# Nanobody substitutions against a RovC-like DNA binding domain protein

The target was a T6SS transcription factor RovC-like DNA binding domain-containing protein from Alphaproteobacteria, possibly a single domain of it. Its site was mostly helical and mixed hydrophobic side chains with charged ones.

Target sequence: MGQAIQAFLDKPPPGDTLTSYDREHMKLYMRLLDAERDGADWREAVRVLFGLDPDRDPVQCRSIHDAHLARAHWMTEQGYRDLVRESQRKG

Starting binder, a 121-residue nanobody: EVQLVESGGGTVQPGGSLRLSCEVSGTSVTSNLVGWDRQAPGKQRELVATITFGGYTSYADSVKGRFAISRDKDKNTVYLEMNNLKPEDTAVYYCDVVYTYDDSNDLRVSWGQGTQVTVSS

A model of the two together, with the target as the first chain:
């Protein structure tokens, strides 16, 4: 049984703190970063990770890809801190 | 249950080097986002370095070019190689892992007891 494509926005909600959208899409963010590191073409990434057809609407697909990739970078550089802080409050 | 044990800390002169180790059990270091953070006395806990399950690395500006995060899948261990250490690097260093139990987005974070790094001037 294949994995269902999770619903996504055209761009992640902006901000300097971790959002619920970010938590729900953490795996997507990690896979985007890994695809970038592996040199994958953005069209392949958007087809595989978002389930979109980049040949039908390449401008929107690229925009969605780039917005999520930018947020993914922010996640590993800044947003990770918020995850750790939340766990400290629970513990 | 996910557990992490940090080791490798110690006292070193400015300009020195240390290699921290973090042994992880209960999950794989290549299947999760893993990181190192640190806390100096009187300061907030701050992010140092992260590595994704595919190997993408990120560093705080204060340690870029001096620290390197890596991992060993066979030993299920994460490392932080620290070079050119400075007094401001003095802190307790913690290894942490972000994981889920399944394909859900119910994220969990676990960390260890920490290991002390002291850079004496």

Residues are numbered sequentially along each chain, not by an antibody scheme. Every structure and outcome here came from computation, not from an assay. Each trial modified the best design so far, called the parent, and was compared with it.

## Trial 1: N to L at position 32, V to R at position 34

In the binder's CDR1, N32 had no consistent target contact, and V34 only grazed target Y80. The predicted binding outlook for these substitutions was strongly positive, and both were carried forward.

L32 lay against target M26 and K27, while binder R34 still only grazed Y80. Leucine plausibly suited the methionine and the lysine's hydrocarbon stem, but neither substitution was tested alone, so the credit belonged to the pair.

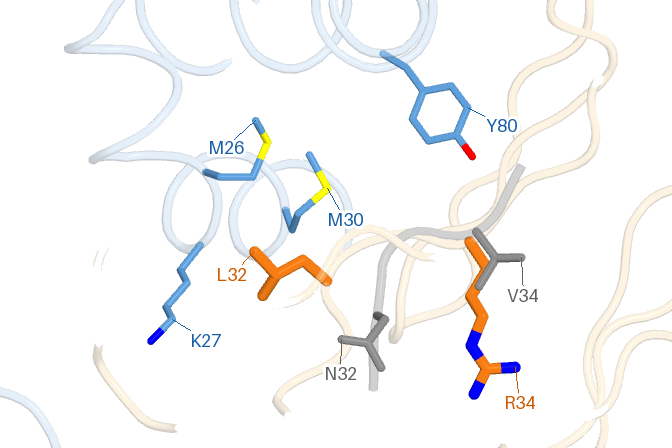
N to L at position 32 and V to R at position 34, with old side chains gray, new ones orange, and target M26, K27, M30 and Y80 blue. Each close-up shows one of several predicted models, with close polar atoms joined by dashes; the discussion ignores those that don't recur across predictions.

## Trial 2: D to V at position 96

D96 in CDR3 rested against target Y80 and hydrogen-bonded to it. The call for valine was that predicted binding went up, and this variant became the parent.

V96 kept the packing, and binder framework residue D37 took over hydrogen bonding to Y80. A compact nonpolar group probably suited the ring better than a carboxylate, which is costly to shield from water.

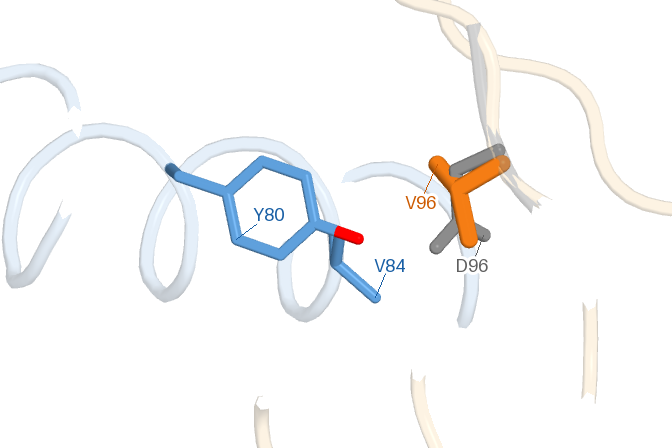
D to V at position 96, with target Y80 and V84.

## Trial 3: Y to A at position 56

Y56 in CDR2 lay against target L33, R37 and H73, hydrogen-bonding to the histidine. Once the alanine variant was considered, binding was expected to decrease, so the parent stayed.

A56 still touched target L33 and R37 but lost H73, suggesting that tyrosine's reach and hydrogen bond mattered.

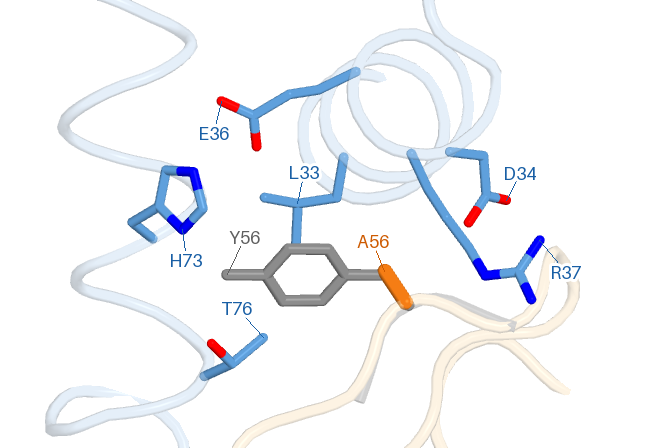
Y to A at position 56, with target L33, R37, H73 and their neighbours.

## Trial 4: G to R at position 54

G54 in CDR2 hydrogen-bonded through its backbone to target D34. Arginine was predicted to disfavor complex formation and was dropped.

R54 kept that bond, contacted target D34 and D38, and formed a salt bridge with D38, while binder L47 lost target R81. Salt bridges can repay little in water, and glycine's backbone freedom may have been worth more.

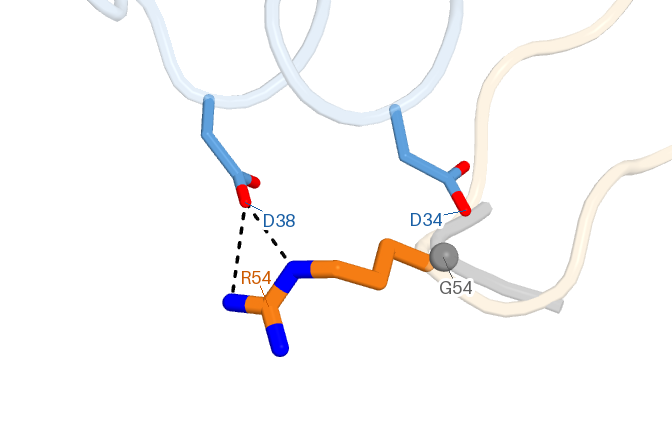
G to R at position 54, with target D34 and D38.

## Trial 5: L to F at position 32

Binder L32 sat against target M26 and K27. With phenylalanine there, modelled binding was worse, and leucine remained.

F32 also reached target M30, but neighbouring binder L33 lost target M26 and Y80. The rigid ring may have gained its contact at the expense of the surrounding fit.

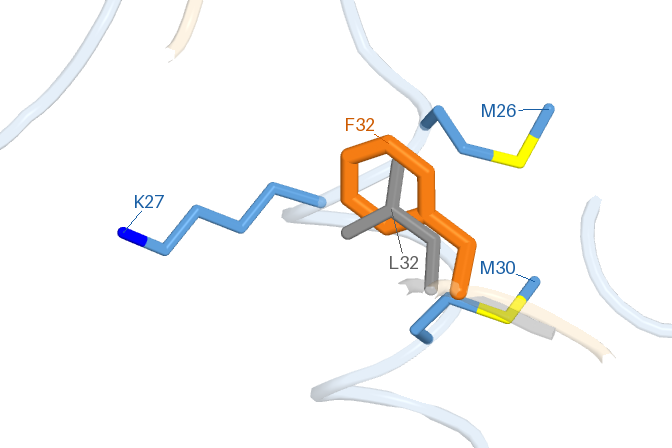
L to F at position 32, with target M26, K27 and M30.

## Trial 6: L to W at position 33, Y to H at position 56

Binder L33 in CDR1 touched target M26, M30 and Y80, while binder Y56 engaged target L33, R37 and H73. The computed binding outlook was strongly negative, and neither substitution was kept.

The binder could not be placed reliably, so there were no new contacts to interpret. Crowding by tryptophan and loss of tyrosine's reach were both possible, but their effects could not be separated.

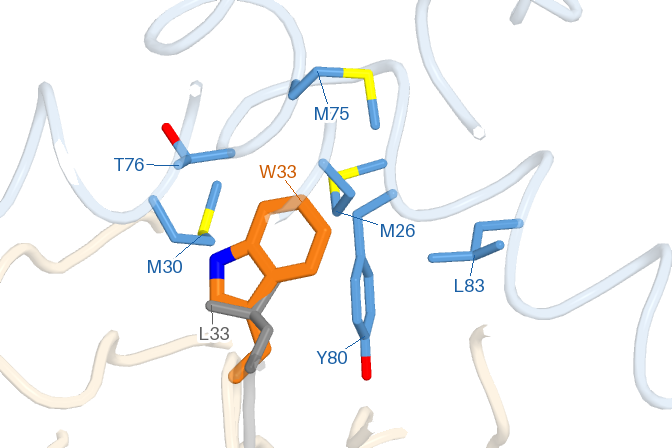
L to W at position 33, with target M26, M30, Y80 and their neighbours.

## Trial 7: S to G at position 104

S104 in CDR3 made a backbone hydrogen bond to target K27. For glycine, the call was that predicted binding stayed about flat, and the parent stood.

G104 made the same bond, so the serine side chain appeared to contribute little.

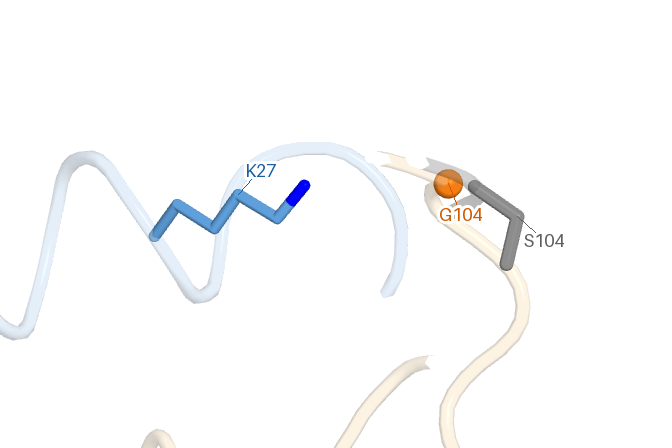
S to G at position 104, with target K27.

## Trial 8: F to G at position 53

F53 in CDR2 only brushed target D34. For the glycine variant, binding was expected to stay roughly level with the parent, which was retained.

G53 had the same marginal contact. Despite its size, the ring apparently did little at this interface.

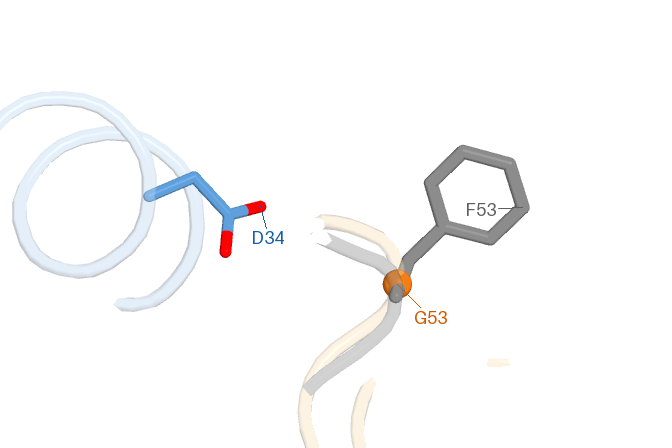
F to G at position 53, with target D34.

## Trial 9: V to M at position 96

Binder V96 rested against target Y80. Methionine was predicted to disfavor complex formation strongly and was rejected.

M96 still met Y80, but binder T50 lost that ring, binder L33 lost target M26, and binder L47 lost target R81. The longer side chain probably disturbed the close fit around Y80.

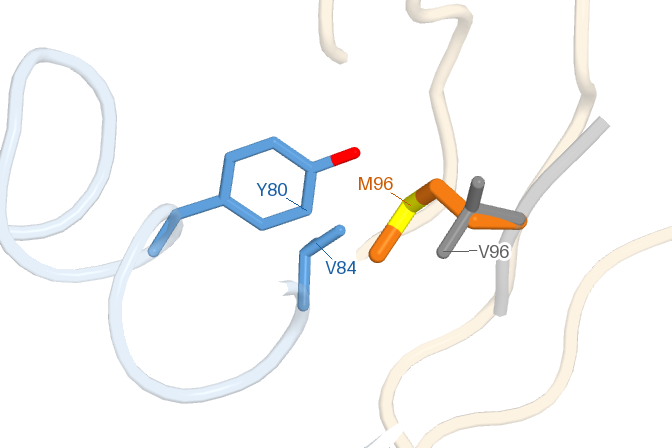
V to M at position 96, with target Y80 and V84.

## Trial 10: V to Y at position 96

This substitution replaced the same valine beside target Y80. With tyrosine, modelled binding was far worse, so V96 stayed.

Y96 touched Y80, but binder D37 no longer packed against that ring, and binder R45 lost target V84. Together with methionine, this suggested room for only a small side chain.

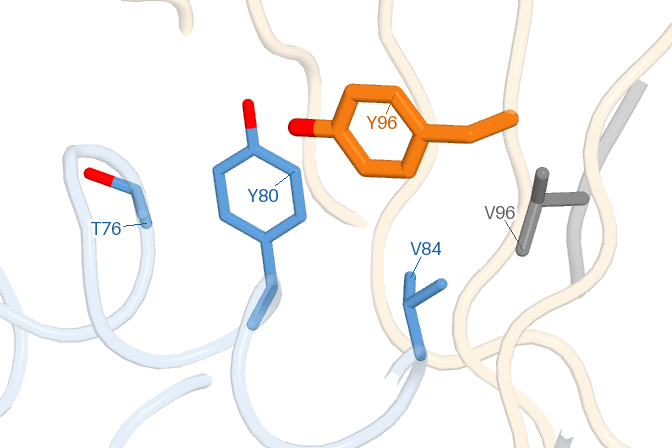
V to Y at position 96, with target T76, Y80 and V84.

## Trial 11: T to R at position 100

T100 in CDR3 made only glancing contact with target K27. The predicted binding outlook for arginine was neutral, and it was not carried forward.

R100 hydrogen-bonded to the backbone of target R23, while binder D103 and S104 lost their backbone bonds to K27. The gain and losses may have cancelled.

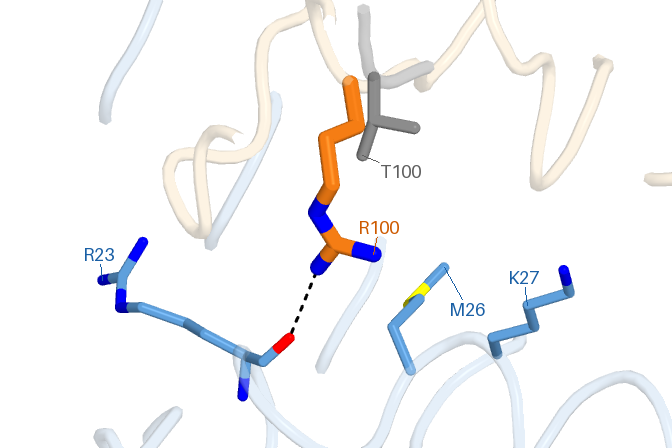
T to R at position 100, with target R23, M26 and K27.

## Trial 12: D to N at position 102, V to I at position 109

In CDR3, D102 had no lasting target contact, whereas V109 lay against target L83 and S87. The call for the pair was that predicted binding went down, leaving the parent in place.

N102 found no steady partner, and I109 only skimmed target Y80, L83, V84 and S87. Binder D103 gained a salt bridge with target K27, but framework contacts with target V84 and R81 disappeared. Looser packing was a plausible cause, though neither substitution was isolated.

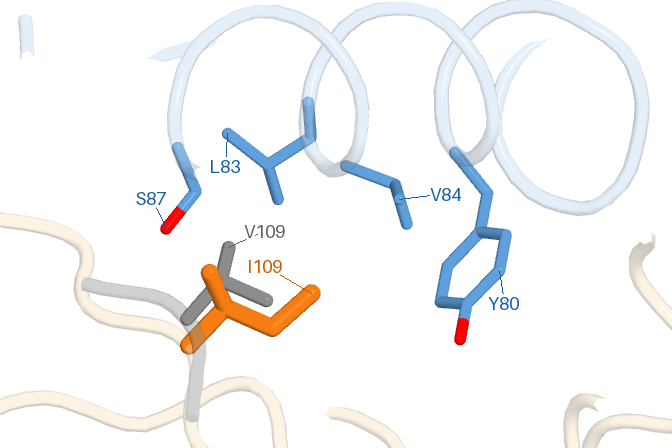
V to I at position 109, with target Y80, L83, V84 and S87.

## Trial 13: L to R at position 32

The parent's L32 contacted target M26 and K27. Once arginine was in place, binding was expected to increase, and this variant became the parent.

R32 kept those contacts, probably through its flexible hydrocarbon stem. Binder L33 gained target T76, binder S58 hydrogen-bonded to target E77, and a salt bridge from binder D103 replaced CDR3's backbone bonds to K27. The benefit may have come from these adjustments, since R32 itself gained no partner.

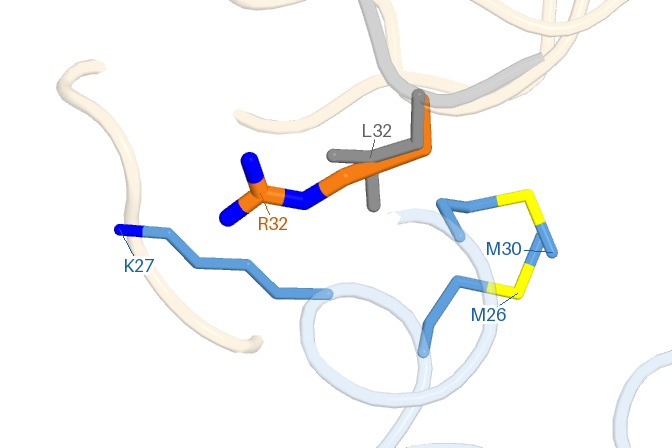
L to R at position 32, with target M26, K27 and M30.

## Trial 14: Y to R at position 56

Binder Y56 now touched target L33, R37, H73 and T76, still hydrogen-bonding to H73. Arginine was predicted to weigh heavily against complex formation and was discarded.

R56 formed a salt bridge with target E77, but the binder shifted, and its R32 left target M26 and K27. As with alanine, the result suggested that tyrosine's fit near H73 was hard to replace.

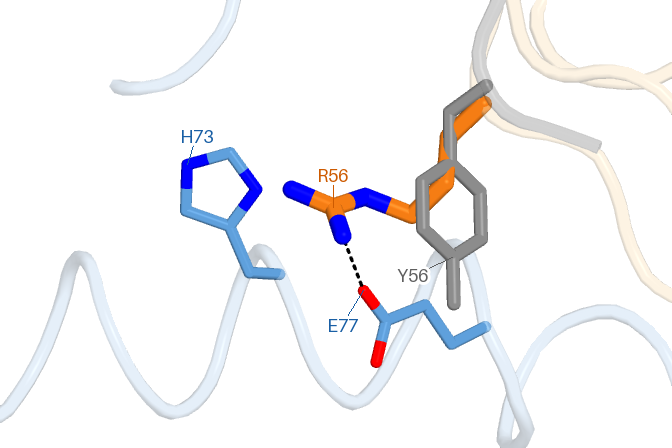
Y to R at position 56, with target H73 and E77 and the old binder overlaid on the new pose.

## Trial 15: T to P at position 52

T52 in CDR2 touched target L33 and hydrogen-bonded to target D34. Under the proline substitution, modelled binding was far worse, and threonine stayed.

The binder moved, placing P52 against target T76 and taking R32 away from target M26 and K27. Proline lacks a hydroxyl and constrains the backbone, either of which could have unseated CDR2.

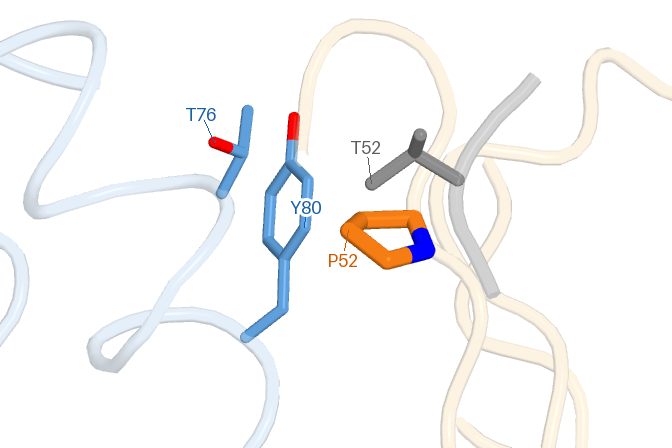
T to P at position 52, with target T76 and Y80 and the old binder overlaid on the new pose.

## Trial 16: R to W at position 32

Binder R32 lay along target M26 and K27. The computed binding outlook for tryptophan was strongly negative, so arginine was retained.

Like phenylalanine, W32 added target M30 while contacts elsewhere gave way: binder T52, Y56 and L107 lost target L33, R37 and L83, respectively. Bulky rings here seemed to disturb the wider interface.

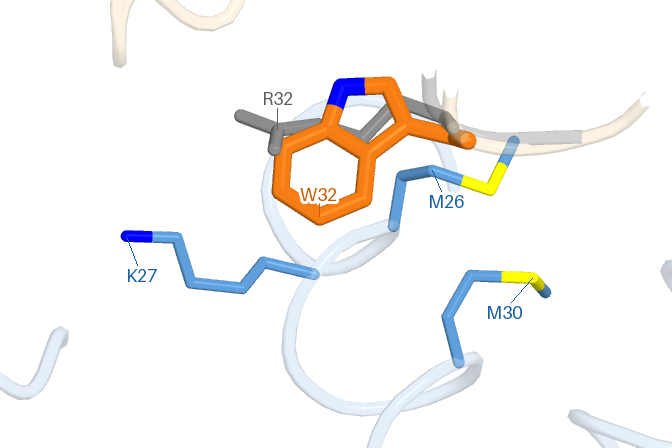
R to W at position 32, with target M26, K27 and M30.

## Trial 17: N to D at position 105

N105 in CDR3 rested against target E24. The call for aspartate was essentially flat predicted binding, and the parent was unchanged.

D105 kept that contact and hydrogen-bonded to target Q6. Placing a negative charge beside E24 may have offset the new bond.

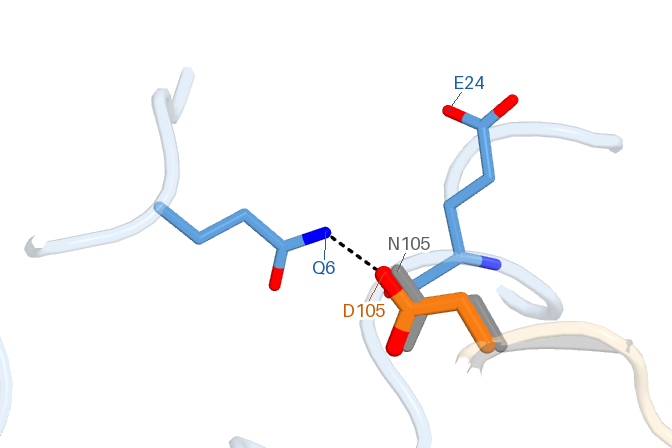
N to D at position 105, with target Q6 and E24.

## Trial 18: G to F at position 54

Binder G54 still made its backbone hydrogen bond to target D34. For the phenylalanine variant, binding was expected to fall sharply relative to the parent, and glycine stayed.

F54 contacted target M30, L33, D34 and R37, and its backbone bond switched to R37. Binder L33 lost target T76, and binder S58 lost its bond to target E77. As with arginine, accommodating a side chain here probably cost more than its contacts returned.

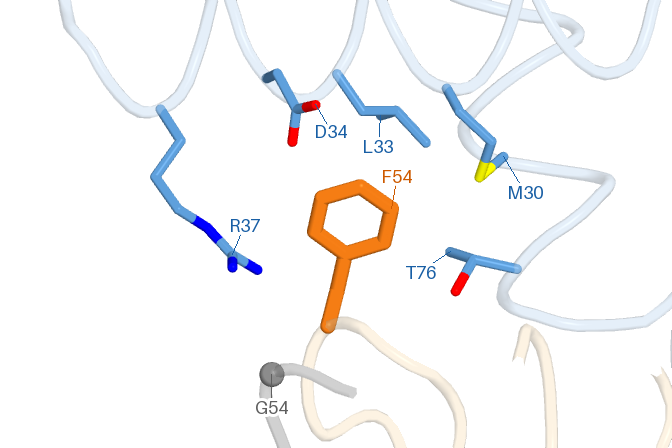
G to F at position 54, with target M30, L33, D34, R37 and T76 and the old binder overlaid on the new pose.

## The final design

The best design came from trial 13 and was predicted to bind far better than the start. It carried N to R at position 32 (by way of L), V to R at position 34, and D to V at position 96.

Final sequence: EVQLVESGGGTVQPGGSLRLSCEVSGTSVTSRLRGWDRQAPGKQRELVATITFGGYTSYADSVKGRFAISRDKDKNTVYLEMNNLKPEDTAVYYCVVVYTYDDSNDLRVSWGQGTQVTVSS

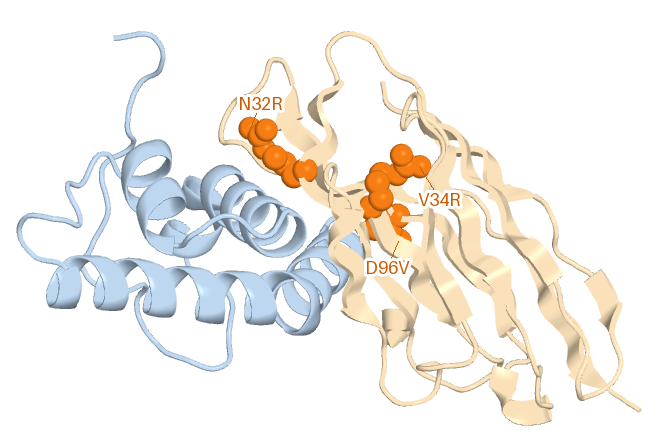
The whole final complex, with the target pale blue, the binder pale orange and side chains that differ from the start as orange spheres.

## What the predictions favored

Target Y80 was the centre of the modelled interface, surrounded by binder L33, D37, L47, T50, V96 and V98. The predictions favored small, nonpolar valine at position 96, with D37 supplying the hydrogen bond. Binder R45, L107, V109 and W111 covered the adjoining target L83, V84, S87 and Q88, though none was tested alone.

Against target M26 and K27, they favored a non-aromatic side chain long enough to pack at binder position 32, with arginine ahead of leucine. In CDR2, they favored keeping T52 and G54 bonded to target D34, and Y56 against target H73. Binder positions 53, 100, 104 and 105 each tolerated the one substitution tried.

The predictions argued against aromatic rings at binder position 32, larger residues at 96, proline at 52, bulky side chains at 54 and replacing tyrosine at 56. Extra contacts at a substituted residue often came with losses elsewhere, so the favored side chains were those that fitted while preserving the packing around them.